# Editing a minibinder against a Luteimonas DUF600 family protein

The starting design is a 63-residue minibinder that lays its fourth strand alongside a strand of its target, a DUF600 family protein from Luteimonas. All structures here are computed, so read each effect on binding as a prediction, not a measurement.

Target: MNAADKDALVRGIGELLLRDIATAGHDLDGYALIASYDDDGTRRISGFGYRDGEPPRAATPQTEVDAIGARLDELREATRVDGREPWTVCVIQLLRAGGRLHAEFVYEDAERWAITPETLAEVAERARPA

Starting design: MKEKKLISVKKRKDKDGRIYFVIRLEKEISDNVVEYYTYILFENEKGELEIVVPYVEYKKLKR

Folding the sequences together gives this model.
């Protein structure tokens, strides 16, 4: 039910990410998407690409960013628990080999995932899929 | 059809003293919904200009 909806939405986001990566011509082994929602409802989406033995590369979705955002909005609502504030950060990690897809929902201490020009490199390394 | 509109260019300095630029564009999605595209322009270790997009923001505007 809600768990099945969550899994389908996460899979859909992964498919859109792969499509975006392909359209952009990226040749990456792994990918991380970080979505955050602030108090006024502004959504922020960041993306990072990875190759083994190389530093992270910025790979924020472009072509599919609106579709991904819409799925994230649905995911946030689908994972909502009555009487509880929804998560403020979602980290989605994808490994191309094996098709591994993981989603983490952050309710507390979301600040460690905050992306600014100054924190970009540090957060990208933190998000590297294992 | 909607075009991205330049709204700011800000010159910044990192902790090593290197200059970079933060460029922000706005894309109108609908009458009360915008996206902001943020770009960082910097000189990489090879001496080449590089542009990255750290994030895209989606915001509903107040009336």
């Amino acid at each position: 039910m809600n768990a099945a909806d969550k899994d389908a939405l996460v899979r859909g986001i992964g498919e859109l990410l792969l499509r975006d990566i392909a359209t952009a011509g990226h040749d990456l082994d792994g990918y991380a998407l970080i979505a955050s929602y602030d108090d006024d409802g502004t959504r922020r989406i960041s993306g990072f690409g990875y190759r083994d033995g190389e530093p992270p590369r910025a790979a924020t979705p472009q072509t599919e960013v609106d579709a991904i955002g819409a799925r994230l909005d649905e995911l946030r609502e689908a994972t909502r628990v009555d009487g509880r504030e929804p998560w403020t950060v979602c980290v989605i990690q994808l490994l191309r080999a094996g098709g591994r897809l993981h989603a983490e929902f952050v309710y507390e201490d979301a600040e460690r995932w905050a992306i600014t020009p100054e924190t970009l490199a540090e957060v990208a390394e933190r998000a590297r899929p294992a | 059809m909607k075009e991205k509109k330049l709204i700011s260019v800000k010159k910044r300095k990192d902790k090593d003293g290197r200059i970079y630029f933060v460029i922000r564009l706005e894309k109108e999605i609908s009458d009360n919904v915008v996206e902001y595209y943020t770009y960082i322009l910097f000189e990489n270790e090879k001496g080449e200009l590089e542009i990255v997009v750290p994030y895209v923001e989606y915001k509903k505007l107040k009336r």

Binder V56 and Y58 pair backbone to backbone with target I45 and R43, and between them binder E57 forms a salt bridge with target R44. From neighboring strands, binder Y20 and I40 rest on P117 in a target loop. Each trial edits the parent, meaning the best design so far.

## Trial 1: E57I and K59R

Binder E57 lies against target T42 and R44, while binder K59 only grazes target D40 and T42. Would E57I with K59R hurt the binder's grip?

Yes, predicted binding falls sharply, and the binder has no reliable placement on the target. Losing the salt bridge is a plausible cause, though either edit could contribute.

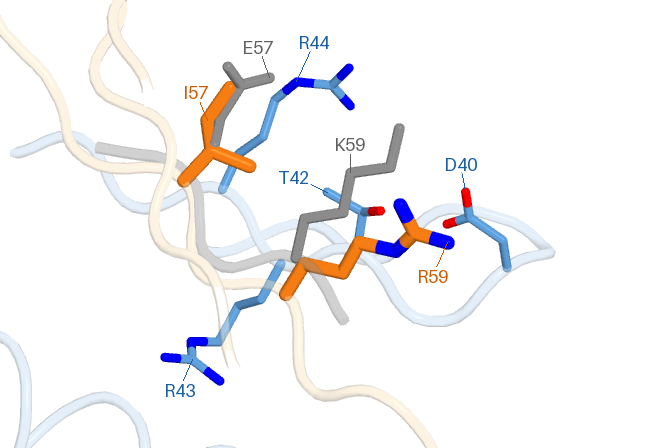
E57I and K59R near target D40, T42, R43 and R44, with old side chains gray, new ones orange and target residues blue. Here and below, any dashes link polar atoms that lie close in one sampled model; a bond that most other predictions lack is treated as absent in the text.

## Trial 2: V53I and E57D

Binder V53 rests on target T60, and binder E57 pairs with target R44. Would V53I with E57D be expected to raise or lower binding?

Lower it greatly, with no dependable complex emerging. Both edits look conservative, but aspartate is one carbon shorter than glutamate and may not reach R44. The bulkier isoleucine may also play a part.

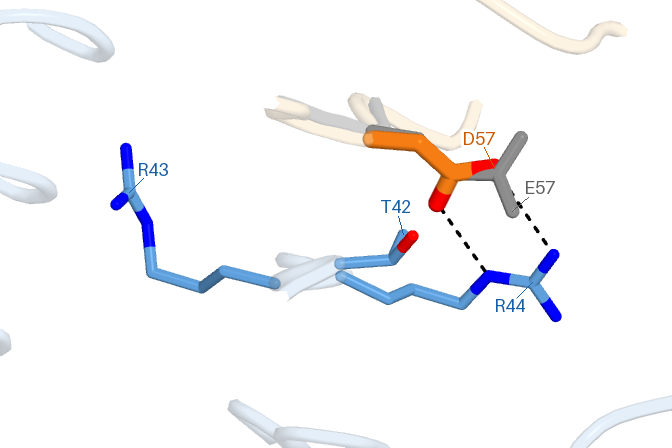
E57D beside target T42, R43 and R44.

## Trial 3: E35D and Y58D

Binder E35 sits near the similarly charged target D66, and binder Y58 leans on target R43. Do E35D and Y58D make a weaker binder?

Yes, a much weaker one is predicted, and its position is uncertain. Trading a broad ring for a short acid may remove packing that supports the paired strands, although the edits cannot be separated.

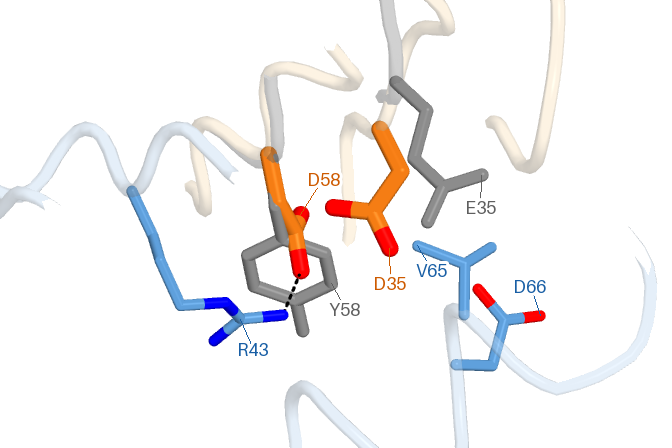
Y58D and E35D with target R43, V65 and D66.

## Trial 4: Y55I

Binder Y55 contacts target R44 and I115. Where does Y55I belong: stronger binder, weaker binder or no change?

Weaker binder, as modeled. Isoleucine keeps R44 but loses I115, suggesting that the ring's reach matters. Other contacts shift: binder V53 trades target T60, including a hydrogen bond, for F48; binder V52 replaces P54 against target L120; and binder F42 meets target P117.

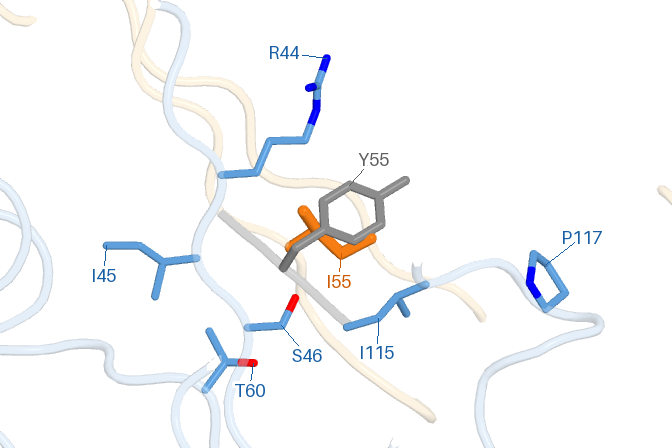
Y55I among target R44, S46, T60, I115 and P117.

## Trial 5: E57D and Y58A

Binder E57 and Y58 engage the adjacent target arginines R44 and R43. Would E57D with Y58A loosen the binder's hold?

Yes, the computed loss is large, and no convincing bound arrangement appears. Shortening both side chains probably leaves less to hold the arginines, even though backbone pairing remains chemically possible.

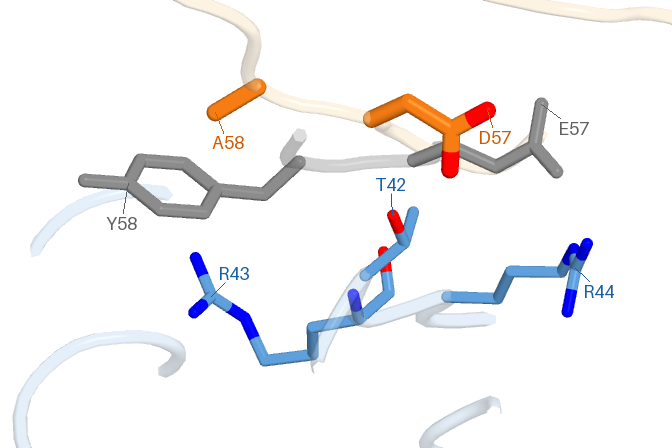
E57D and Y58A beside target T42, R43 and R44.

## Trial 6: V22Y and Y58W

Binder V22 just brushes target P117, and binder Y58 lies along target R43. Relative to the parent, would V22Y with Y58W raise or lower binding?

Neither; predicted binding is about the same, so the starting design remains the parent. Y22 settles on P117, and W58 retains both the backbone bond and the packing with R43, while binder P54 loses target L120. Position 58 appears to tolerate another large ring.

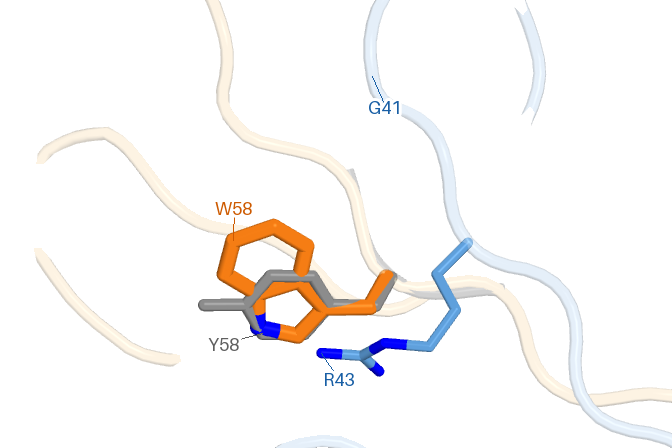
Y58W with target G41 and R43.

## Trial 7: R12Y and V56I

Binder R12 has no lasting contact with the target, whereas binder V56 pairs with target I45 and touches V65. Do R12Y and V56I make this a weaker binder?

Not weaker; it is predicted to be stronger, and both edits enter the parent. I56 keeps the old contacts and adds target T60, although binder P54 loses target L120. Y12 still finds no steady partner, so better filling by isoleucine's extra carbon is the likelier explanation, but the pair leaves this unproven.

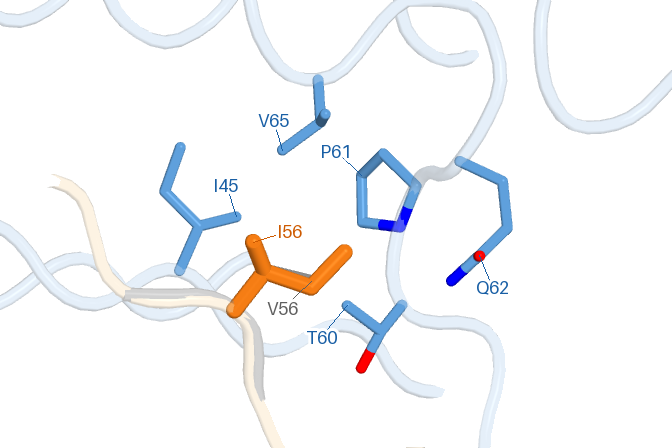
V56I among target I45, T60, P61, Q62 and V65.

## Trial 8: R24K and Y37W

Binder R24 makes no consistent target contact, and binder Y37 only skims target Q62 and V65. How would you sort R24K with Y37W: stronger, weaker or unchanged?

Stronger, by prediction, and both edits carry forward. W37 now rests on Q62, K24 stays unengaged, and binder Y55 loses target I115. The larger ring may close a gap beside Q62, though an indirect effect of R24K remains possible.

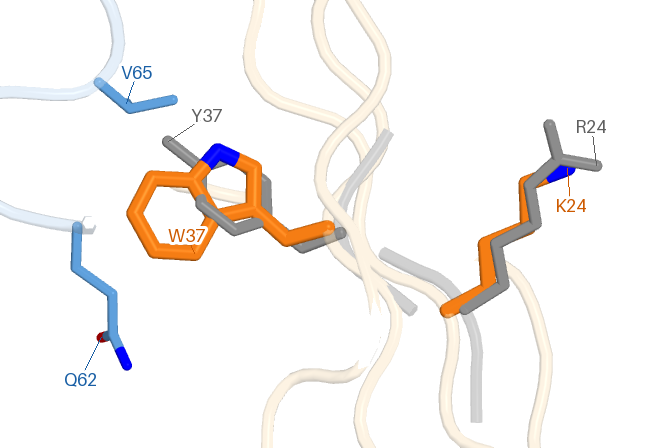
Y37W and R24K with target Q62 and V65.

## Trial 9: E57F and Y58K

In the new parent, binder E57 still bridges to target R44, and binder Y58 still covers target R43. Would E57F with Y58K hurt the grip?

Yes, modeled binding drops steeply, leaving no trustworthy placement. Phenylalanine cannot form a salt bridge, and lysine adds positive charge near two arginines. The lost acid is a reasonable suspect, given the earlier results involving position 57.

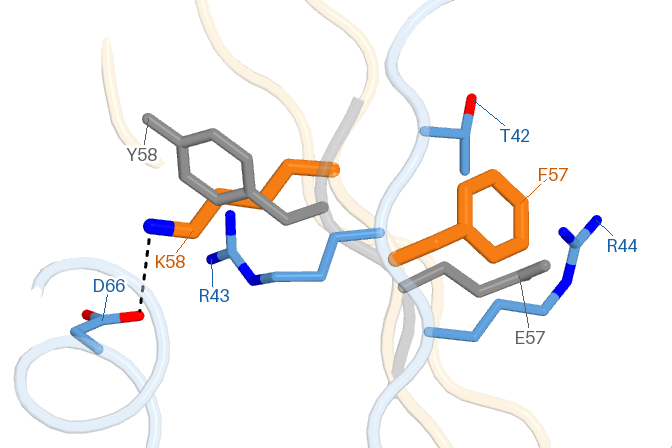
E57F and Y58K near target T42, R43, R44 and D66.

## Trial 10: I56Y and K59Y

Binder I56 nestles against target T60 and V65, while binder K59 hardly reaches target D40 and T42. Should two tyrosines, I56Y and K59Y, raise or lower binding?

Lower it by a wide margin, in the prediction, with the binder's position unresolved. Tyrosine may be too large for the space at 56, although K59Y could share responsibility.

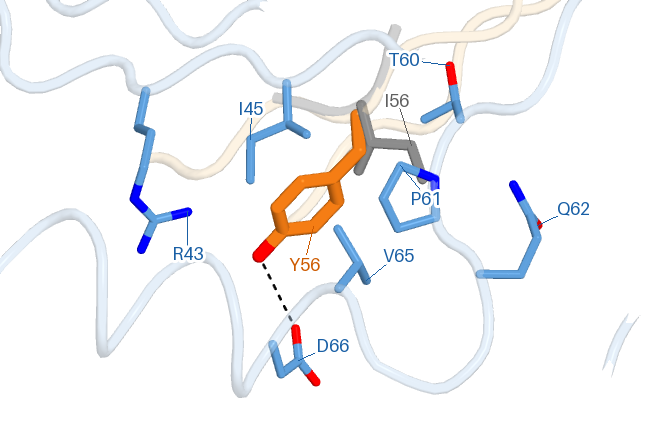
I56Y among target I45, T60, Q62 and V65.

## Trial 11: Y55W and I56V

Binder Y55 now contacts only target R44, and binder I56 touches target T60 and V65. Does Y55W, together with the reversion I56V, make a weaker binder?

Not weaker, just about equivalent as computed, so the parent stays. W55 spreads across target R44, I115, T116 and P117, V56 gives up T60, and binder W37 gains target V65. A gain at 55 may offset a loss at 56.

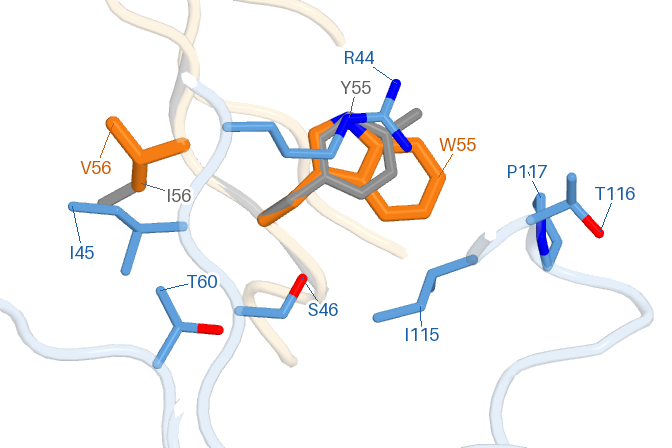
I56V and Y55W with target R44, I45, T60, I115, T116 and P117.

## Trial 12: V53D

Binder V53 sits against target T60 and makes a backbone hydrogen bond to it. Is V53D stronger, weaker or no different?

Much weaker, the prediction says. D53 loses the hydrogen bond and keeps only glancing contact with target A58 and T60. A charged group is costly to withdraw from water, which probably makes it a poor substitute for valine's nonpolar packing.

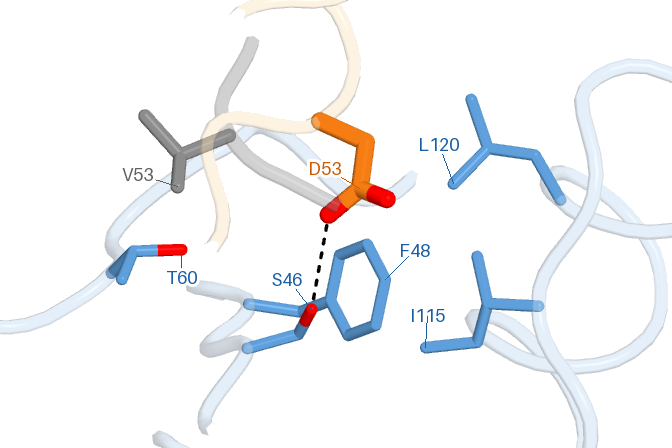
V53D, with the old binder laid onto the new pose, near target S46, F48, T60, I115 and L120.

## Trial 13: V52H and E57K

Binder V52 touches target A58, and binder E57 offsets the charge of target R44. Would V52H with E57K weaken the hold?

Yes, it is expected to weaken severely. H52 still touches A58, and K57 lies against target T42 and R44, but now puts positive charge next to positive charge. Replacing attraction with repulsion is the likely cause, though V52H is not tested alone.

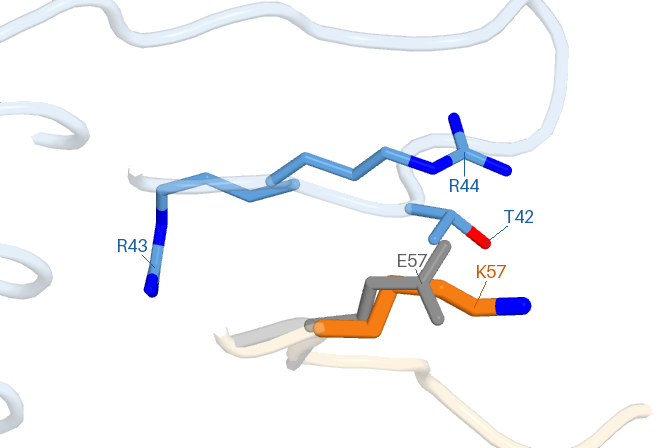
E57K beside target T42, R43 and R44.

## Trial 14: Y58R

Binder Y58 meets target R43 through both backbone pairing and packing. Would Y58R be expected to raise or lower binding?

Neither; modeled binding stays roughly level, and the parent is kept. R58 preserves both interactions despite the neighboring positive charge. Arginine's long chain and flat tip may stand in for a ring, suggesting that packing surface matters more here than avoiding like charge.

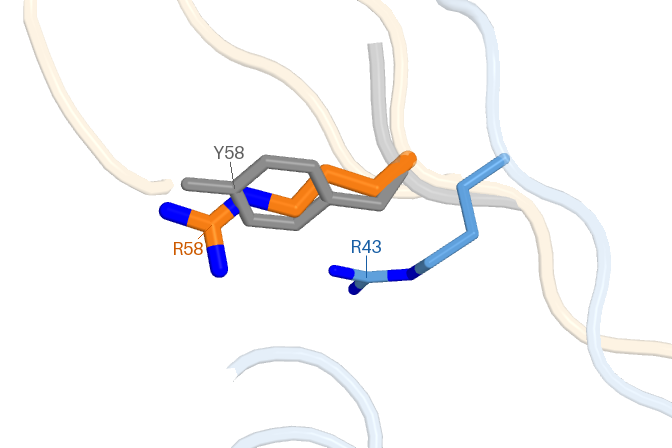
Y58R beside target R43.

## Trial 15: I56L and K59F

Binder I56 pairs with target I45 and fits against T60 and V65, while binder K59 sits at the fringe of target D40 and T42. Do I56L and K59F give a weaker binder?

Yes, a far weaker one by prediction, without a credible bound structure. Leucine matches isoleucine in size but branches farther from the backbone, which may suit this strand less well. However, every heavy loss involving position 56 also changes K59, so either could be responsible.

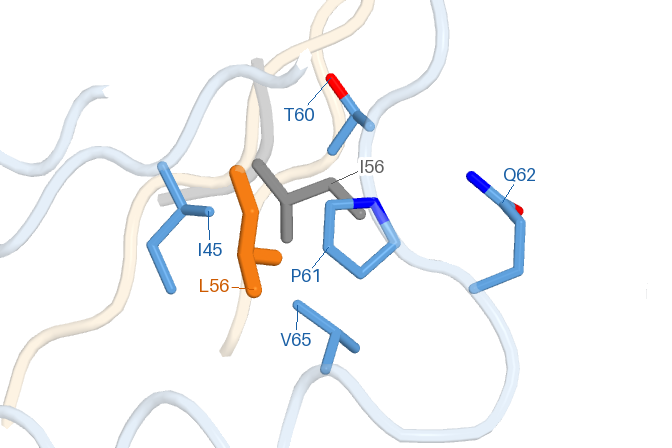
I56L among target I45, T60, P61, Q62 and V65.

## Trial 16: P54L

In the parent, binder P54 makes backbone hydrogen bonds to target S46 and T60. Which bin fits P54L: stronger, weaker or no change?

Stronger, as predicted, and the edit is kept. L54 retains the S46 bond, loses the one to T60, and reaches target I115, P117 and L120, while binder V53 gains target Q62. Leucine probably helps by covering a nonpolar patch that compact proline leaves open.

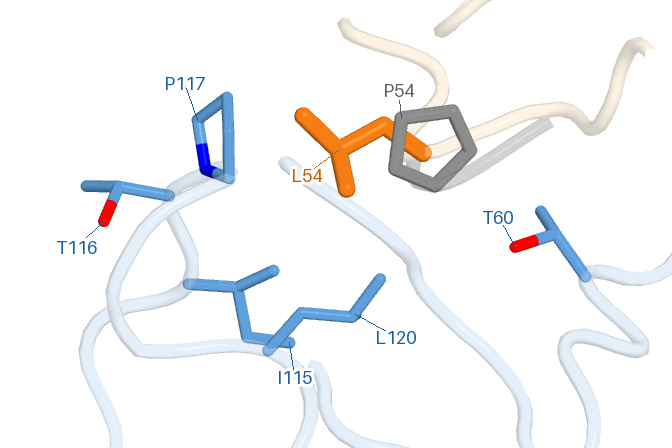
P54L with target T60, I115, T116, P117 and L120.

## What this target wants from a binder

The best design comes from trial 16 and carries R12Y, R24K, Y37W, P54L and V56I. It is predicted to bind far better than the start, with a confidently modeled interface.

Final design: MKEKKLISVKKYKDKDGRIYFVIKLEKEISDNVVEYWTYILFENEKGELEIVVLYIEYKKLKR

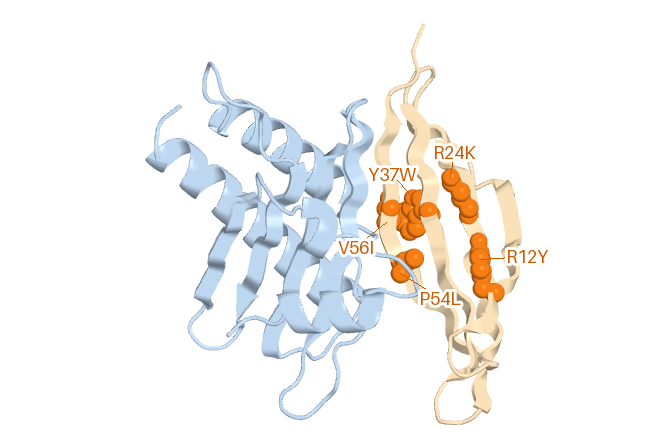
The whole final complex, with the target pale blue, the binder pale orange and side chains that differ from the start as orange spheres.

The predictions favor a binder strand, positions 52 to 58, that runs along the target and pairs with its R43 and I45. On that strand they favor valine at 53, leucine at 54 for the target's nonpolar patch, an aromatic ring at 55, isoleucine or valine at 56, glutamate at 57 facing target R44, and a large side chain with a flat group at 58. Around it, the best model rests binder W37 on target Q62 and binder Y20 and I40 on target P117, with Y20 also hydrogen-bonded to target E118.

The predictions disfavor aspartate at binder position 53 and isoleucine at 55. With less certainty, because these edits come in pairs, they also argue against replacing binder E57 even with aspartate, shrinking the side chain at 58, and putting leucine or tyrosine at 56 alongside an aromatic residue at 59.